Nanobody design against UPF0235 protein COY07_02810

The binder covers a surface made mostly of strands and bordering loops, where nonpolar side chains lie among charged ones. It belongs to UPF0235 protein COY07_02810, from candidate phyla bacteria, and the sequence may be just one domain. All structures and effects on binding here are computational predictions, and none has been measured.

Target: MNTKIVQLIEDLKAKSPLYIRVKVLPKSPKNEVVEVMEDGTYKIRIAAPAEGGKANAELIKFLKKALGANKITILSGKADRLKLIKVT

Starting nanobody: QVQLVQSGGGLVQAGGSLRLSCAASVRLSSLVLVGWYRQAPGKQRELVADITSSGTTDYADSGKGRFTISRDNAKNTVYLQMNRLKPEDTAVYYCHAISLGRPIHQAWGQGTQVTVSS

Backbone model:
């Protein structure tokens, strides 16, 4: 399990909602957190194309499962690879 | 450096209404999310309601159907209309905002007491 994902899971248990910024890499062979960038942004590969909101739907599904979250909301950047996410 | 100034709290009898206001020092359009949390004595601070820059709202179950969050971009102000208040709604209410930036910046208002008597 990615160390940064483990930290997010613990942070979510400690307080909810949690807010994170994500950079999505679509059209990837699998869903995974690649790294945390210098500014705290989570770089995430998503196994879905960018078109038609498919990457967004897959991102929500991935994060909900990976973090054990009840709800994932894209607050900003729905049409952008750089997104602000509310995790509940 | 976002400053949030709250007003509108106080004492009200059960069944009554209050409207909380939160004025921002910046344009509301530069805030991704503005909302209200509350903290009752001995409890953790909890989300009550929030609203995005696009106007999408979210409500905690405790106030759903009774509370309405709204925004007035011209006044840089977000409102929480609280109807049919119950003693369980007694808490300090805090305005909260998230601004666009790297890293994410969160701002909090000073808090206002809401007391609902039976």
């Amino acid at each position: 399990m990615n160390t940064k994902i483990v930290q997010l899971i613990e942070d979510l248990k400690a307080k909810s909602p949690l807010y994170i910024r994500v950079k999505v890499l679509p059209k990837s062979p699998k869903n995974e957190v690649v790294e945390v960038m210098e500014d705290g942004t989570y770089k995430i590969r998503i196994a879905a194309p960018a078109e038609g909101g498919k990457a967004n739907a897959e991102l929500i599904k991935f994060l909900k499962k990976a973090l054990g979250a009840n709800k994932i909301t894209i607050l900003s950047g729905k049409a952008d690879r750089l997104k602000l996410i509310k995790v509940t | 450096q976002v400053q949030l100034v709250q007003s509108g709290g106080g004492l009200v009898q059960a069944g009554g209404s209050l409207r909380l206001s939160c004025a921002a020092s910046v344009r509301l359009s530069s805030l991704v999310l503005v909302g209200w949390y509350r903290q009752a004595p001995g409890k953790q601070r909890e989300l009550v309601a929030d609203i995005t820059s696009s106007g999408t709202t979210d409500y905690a179950d405790s106030g759903k159907g009774r509370f309405t969050i709204s925004r007035d971009n011209a006044k840089n102000t977000v409102y929480l209309q609280m109807n049919r208040l119950k003693p369980e709604d007694t808490a300090v209410y805090y305005c909260h905002a998230i601004s666009l930036g790297r890293p994410i910046h969160q701002a909090w208002g000073q808090g206002t007491q809401v007391t609902v008597s039976s």

Numbering is sequential along each chain, with no antibody scheme applied. Every change is to the binder, and each trial is compared with the parent, the best design so far.

1. Q: Is the L33Y+R102Y+Q106H variant predicted to lose affinity for the target? A: Yes, by a large margin. In the starting binder, CDR1's Leu33 rests on target Tyr19 and Leu75. In CDR3, Arg102 lies against target Arg21 and Asp39, and Gln106 grazes target Tyr19. The variant has no reliable placement, so no single change can be blamed, and the parent stays.

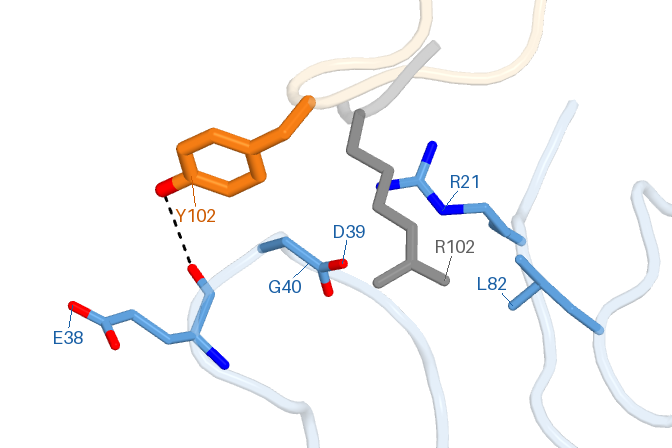
R102Y near target Arg21, Glu38 and Asp39, with the old side chain gray, the new one orange and target residues blue. Each close-up shows one of several predicted models, with close polar atoms joined by dashes; some don't hold up in repeat predictions, and the text doesn't count them.

2. Q: Does D58R+L100T+R102Q+I104V reduce predicted binding? A: Yes, sharply, leaving no dependable pose. CDR2's Asp58 forms a salt bridge with target Lys86, which arginine would probably repel. In CDR3, valine shortens Ile104, which lies across target Tyr19, Ile20, Arg21 and Leu84. These plausible costs cannot be separated from the two other CDR3 changes.

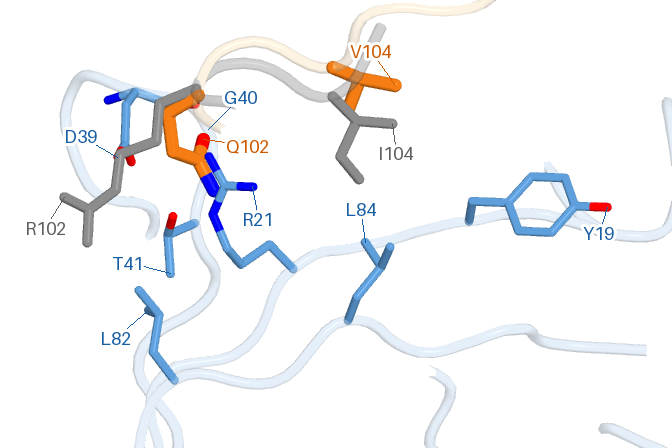
R102Q+I104V, overlaid on the parent's pose, near target Tyr19, Arg21, Asp39 and Leu84.

3. Q: Up, down, or flat: predicted binding after P103G+Q106H? A: Up, and this becomes the parent. Both changes are in CDR3. His106 packs against target Tyr19, which glutamine only brushed. Binder Leu100 reaches target Leu84, and binder Arg102 no longer crowds the like charge of target Arg21. Trading rigid proline for glycine may let the loop settle, though the two changes share the credit.

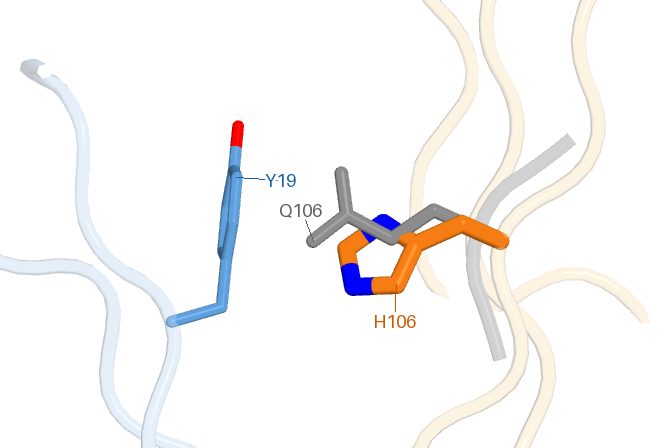
Q106H beside target Tyr19.

4. Q: Does the L33H+R102Y variant lose predicted affinity? A: Yes, a great deal. His33 keeps leucine's contacts and adds a hydrogen bond to target Tyr19, while Tyr102 settles against target Asp39. Binder Val32 slips off target Leu75. A polar ring may suit that leucine poorly, but the contacts do not explain so large a drop.

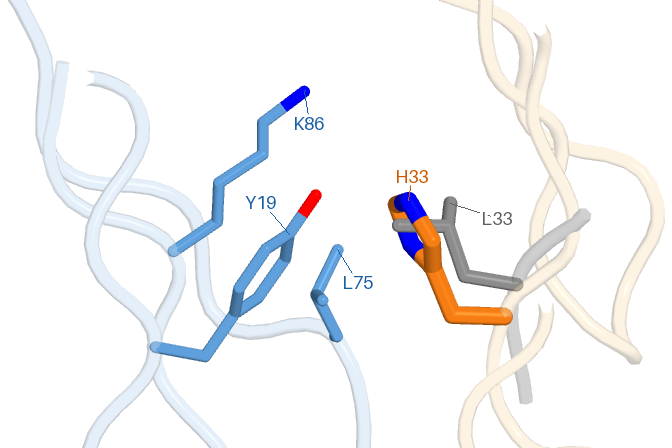
L33H with target Tyr19, Leu75 and Lys86.

5. Q: Is L33G+L100D+R102M+G103K expected to reduce binding? A: Yes, greatly. In CDR3, Asp100 gains a salt bridge and Met102 a backbone hydrogen bond, both with target Arg21, which Lys103 only grazes. Gly33, however, gives up the packing on target Tyr19 and Leu75. The new polar bonds may not repay that lost nonpolar cover.

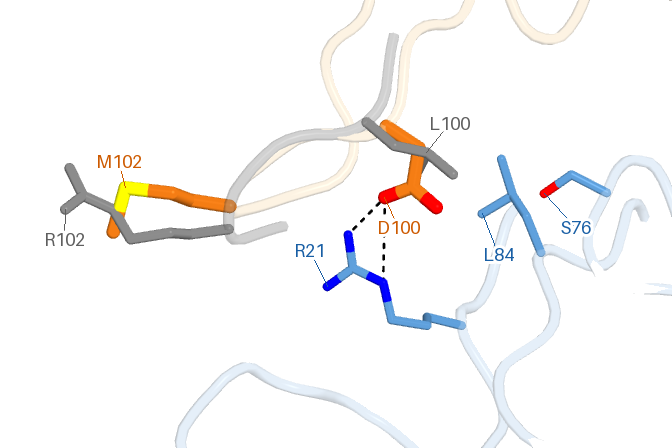
L100D+R102M near target Arg21, Ser76 and Leu84.

6. Q: Up, down, or flat: modelled binding after L100Y+G101L? A: Down. Tyr100 adds a hydrogen bond to target Arg21 and packs more widely, but Leu101 loses glycine's backbone bond to that arginine. Binder Val32 comes away from target Leu75 and Leu84, and binder Ile104 from Arg21. The extra bulk in CDR3 may displace the loop.

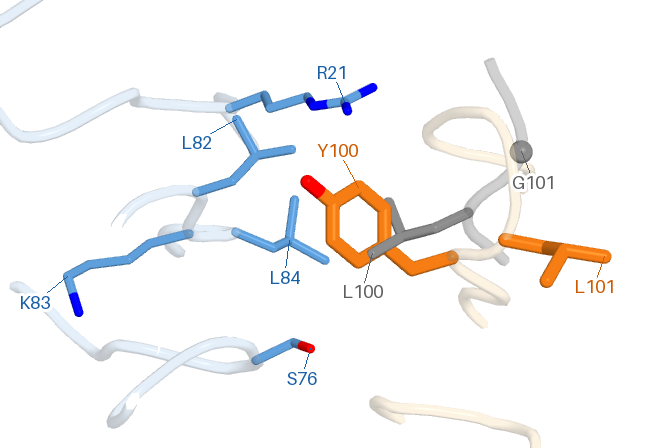
L100Y+G101L near target Arg21, Ser76 and Leu84.

7. Q: Is L33H+V34M+H106Q predicted to lose affinity? A: Yes, heavily. His33 still lies on target Tyr19 and Leu75, and its CDR1 neighbor Met34 makes no steady contact. Returning to Gln106 gives up histidine's packing on Tyr19, a possible cost. As in trial 4, His33 comes with binder Val32 leaving target Leu75, although here binder Ile98 gains target Leu84.

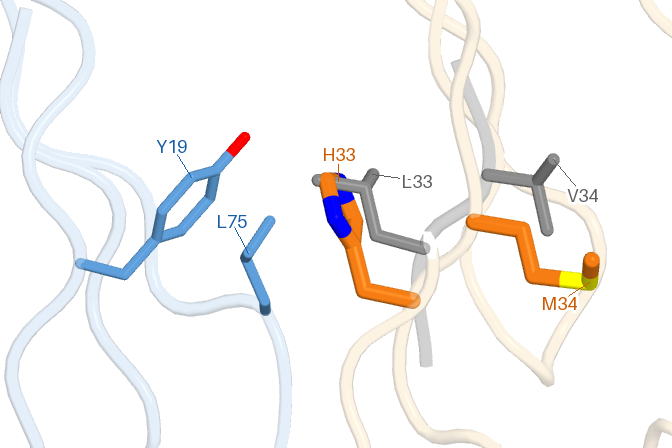
L33H+V34M near target Tyr19 and Leu75.

8. Q: Does V32A+T52R+D58S+R102T reduce computed binding? A: Yes, it reduces it. Ala32 loses most of valine's contact with target Leu75 and Leu84, and Ser58 gives up the salt bridge to target Lys86. CDR2's Arg52 does reach Leu75, apparently without compensating. Thr102 is as marginal as the arginine it replaces.

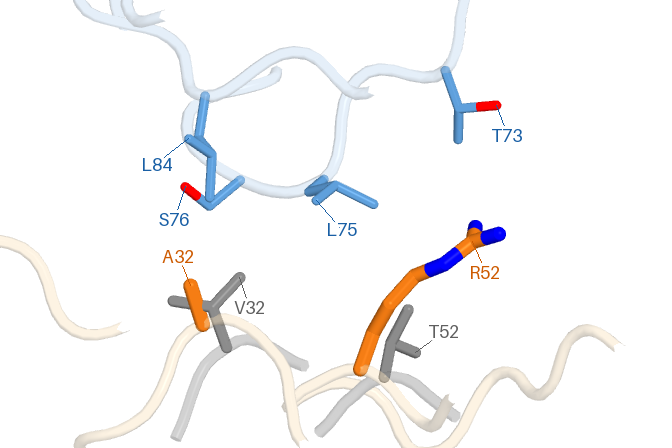
V32A+T52R near target Leu75, Ser76 and Leu84.

9. Q: Up, down, or flat: predicted binding after D50S+T52D+G101S+R102S? A: Far down, with no trustworthy pose. Serine removes the charge through which CDR2's Asp50 pairs with target Lys86, and Asp52 would put a charge near nonpolar target Leu75. Gly101, whose backbone bonds to target Arg21, also gains a side chain. Any of these could contribute.

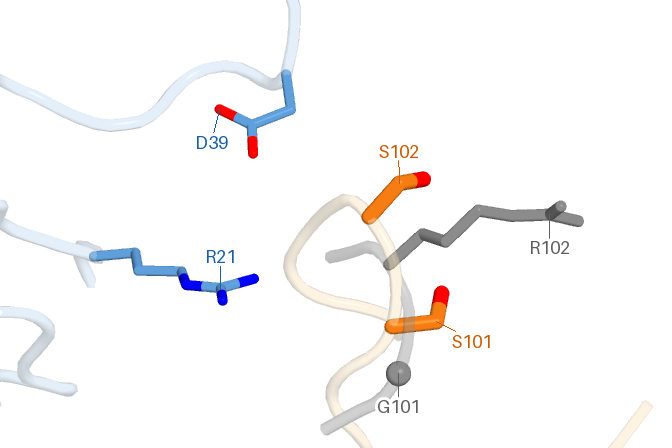
R102S+G101S near target Arg21 and Asp39.

10. Q: Does the L33Y+V34M+S54D+R102Y variant lose predicted affinity? A: No, it gains affinity and becomes the parent. Tyr33 covers target Tyr19 and Leu75 and hydrogen-bonds to Tyr19. Tyr102 packs on target Asp39, CDR2's Asp54 pairs with target Lys78, and Met34 makes no steady contact. Binder Thr52, Ile98 and Leu100 gain packing on target Leu75, Leu84 and Arg21 respectively, while binder Val32 leaves both leucines. The same two tyrosines appear in trial 1, so their value seems to depend on the surrounding sequence.

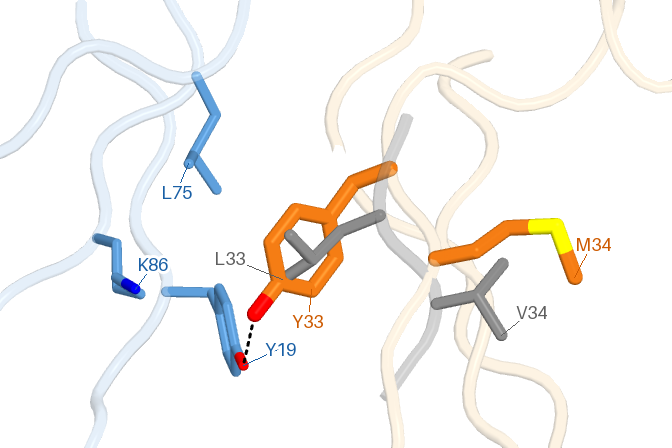
L33Y+V34M with target Tyr19, Leu75 and Lys86.

11. Q: Is V32Q+Y33S+D50Y+I104V expected to reduce binding? A: Yes, severely, and the binder cannot be placed with confidence. Val32, now against target Ser76, turns polar. The other changes remove the ring on target Tyr19, take an acid from target Lys86 and trim the side chain on target Ile20, Arg21 and Leu84. Several supports probably give way together.

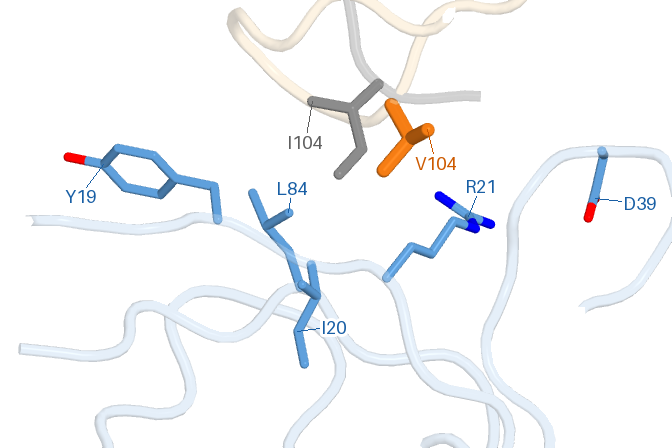
I104V near target Ile20, Arg21 and Leu84.

12. Q: Up, down, or flat: modelled binding after L31I+S53R+S99R? A: Up, and all three changes are carried forward. These positions, one in each CDR, make no steady contact with the target before or after. An effect on loop shape is possible, but the contacts do not account for the gain.

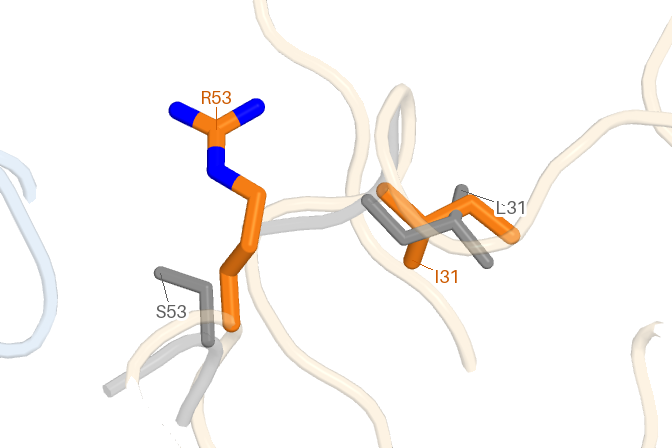
L31I+S53R, with no target residue near enough to be drawn.

13. Q: Is the D50T+D58F variant predicted to lose affinity? A: Yes, drastically, with no credible pose. In the parent, both aspartates pair with target Lys86, and Asp58 now also reaches target Lys71. Neutral replacements cannot form those salt bridges. With nothing else changed, this is the clearest evidence for the acidic pair, though it does not separate the two.

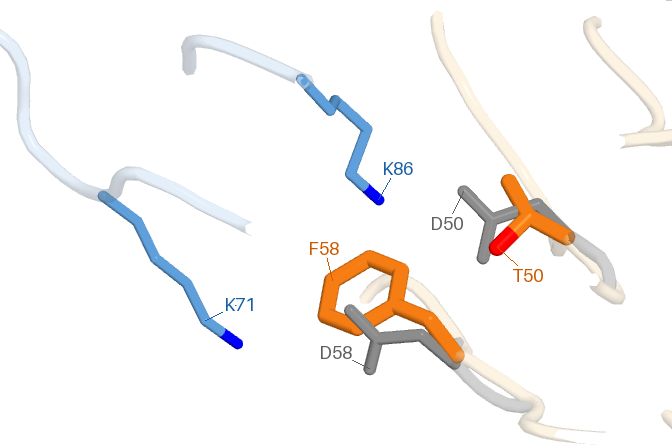
D58F+D50T, overlaid on the parent's pose, near target Lys71 and Lys86.

14. Q: Does V32E+D58N+I98W+G101R reduce computed binding? A: Yes, steeply, and the pose becomes uncertain. Asn58 lacks the charge for the target lysines, and Glu32 adds a charge near target Leu84. Tryptophan may crowd the CDR3 site where Ile98 meets target Tyr19 and Leu84, while Arg101 would face the like charge of target Arg21. Their separate costs are unknown.

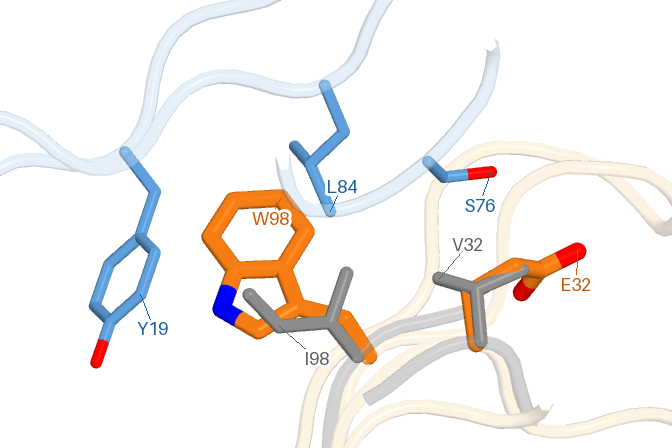
I98W+V32E, overlaid on the parent's pose, near target Tyr19, Ser76 and Leu84.

15. Q: Up, down, or flat: predicted binding after D50R+I104L? A: Far down, without a reliable pose. Arg50 puts a positive charge where Asp50 pairs with target Lys86, making it the likelier cause. Leu104 stays nonpolar, but its different branching could also alter the fit against target Ile20, Arg21 and Leu84.

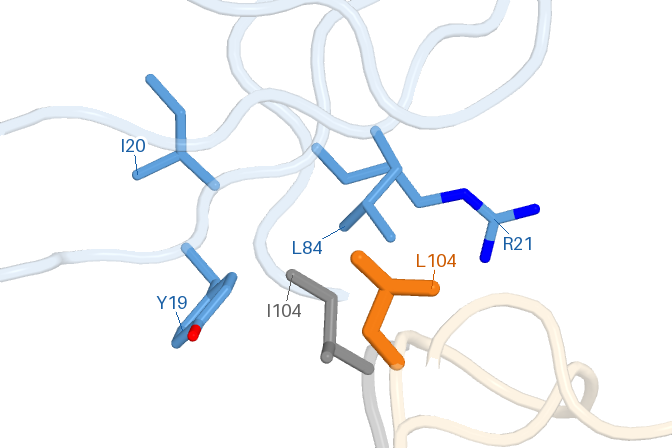
I104L, overlaid on the parent's pose, near target Ile20, Arg21 and Leu84.

16. Q: Does the I98Y+G101A+G103Y+H106F variant lose predicted affinity? A: Yes, by a wide margin, and no firm pose emerges. Both CDR3 glycines in the parent make backbone hydrogen bonds to target Arg21, and side chains may hinder that close approach. Ile98 and His106 already pack on target Tyr19, so larger rings may add only crowding.

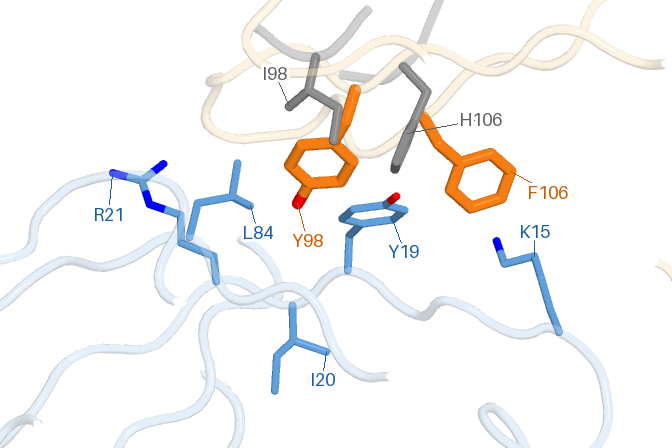
I98Y+H106F near target Tyr19, Arg21 and Leu84.

17. Q: Is H96Y+L100K expected to reduce binding? A: Yes, greatly, leaving the placement unresolved. His96, at the start of CDR3, packs on target Tyr19, where tyrosine may be too large. Leu100 lies against target Arg21 and Leu84, and lysine would bring a like charge to the first and a poorer nonpolar partner to the second.

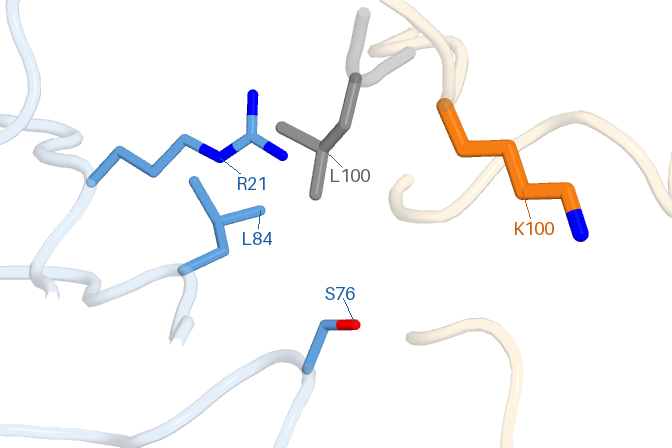
L100K, overlaid on the parent's pose, near target Arg21, Ser76 and Leu84.

18. Q: Up, down, or flat: modelled binding after D50E+G101N+Y102R? A: Far down, again with no dependable pose. Glu50 keeps its charge but may be too long for the pairing with target Lys86. Asn101 may disturb the backbone bond to target Arg21, and Arg102 removes the ring from target Asp39. Earlier parents tolerate Arg102, which casts more suspicion on the other two changes.

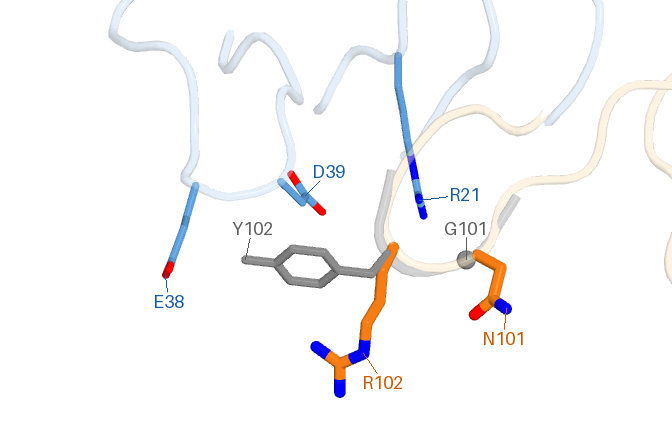
Y102R+G101N near target Arg21, Glu38 and Asp39.

The best design overall is that of trial 12, which also carries the changes from trials 3 and 10. It is predicted to bind far better than the start, with a confidently modelled interface.

Final nanobody: QVQLVQSGGGLVQAGGSLRLSCAASVRLSSIVYMGWYRQAPGKQRELVADITRDGTTDYADSGKGRFTISRDNAKNTVYLQMNRLKPEDTAVYYCHAIRLGYGIHHAWGQGTQVTVSS

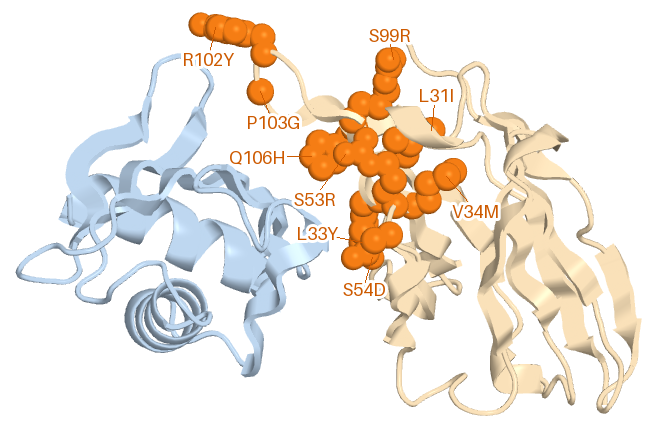
The final complex, with the target pale blue, the binder pale orange and side chains that differ from the start as orange spheres.

The predictions favor a binder that surrounds target Tyr19 with rings and nonpolar side chains: Tyr33, His96, Ile98 and His106, plus a hydrogen bond from framework Tyr37. Binder Tyr37 and Leu47 also cover target Pro17. Target Leu75 takes packing from Tyr33 and Thr52, and target Leu84 from the aliphatic Ile98, Leu100 and Ile104.

The charged parts of the target favor two kinds of partner. Lys71 and Lys86 are met by short acids, binder Asp50 and Asp58, whereas the Asp54 salt bridge is not among the final contacts. Target Arg21 is held by the backbones of binder Gly101 and Gly103 and by nonpolar packing, with binder Tyr102 resting on target Asp39 nearby.

The predictions argue against removing either acid, giving those glycines side chains, putting histidine or a tiny residue at position 33, reshaping Ile104, or adding positive charge beside target Arg21 or Lys86. Because every trial combines changes, each of these preferences is an inference from the pattern across variants.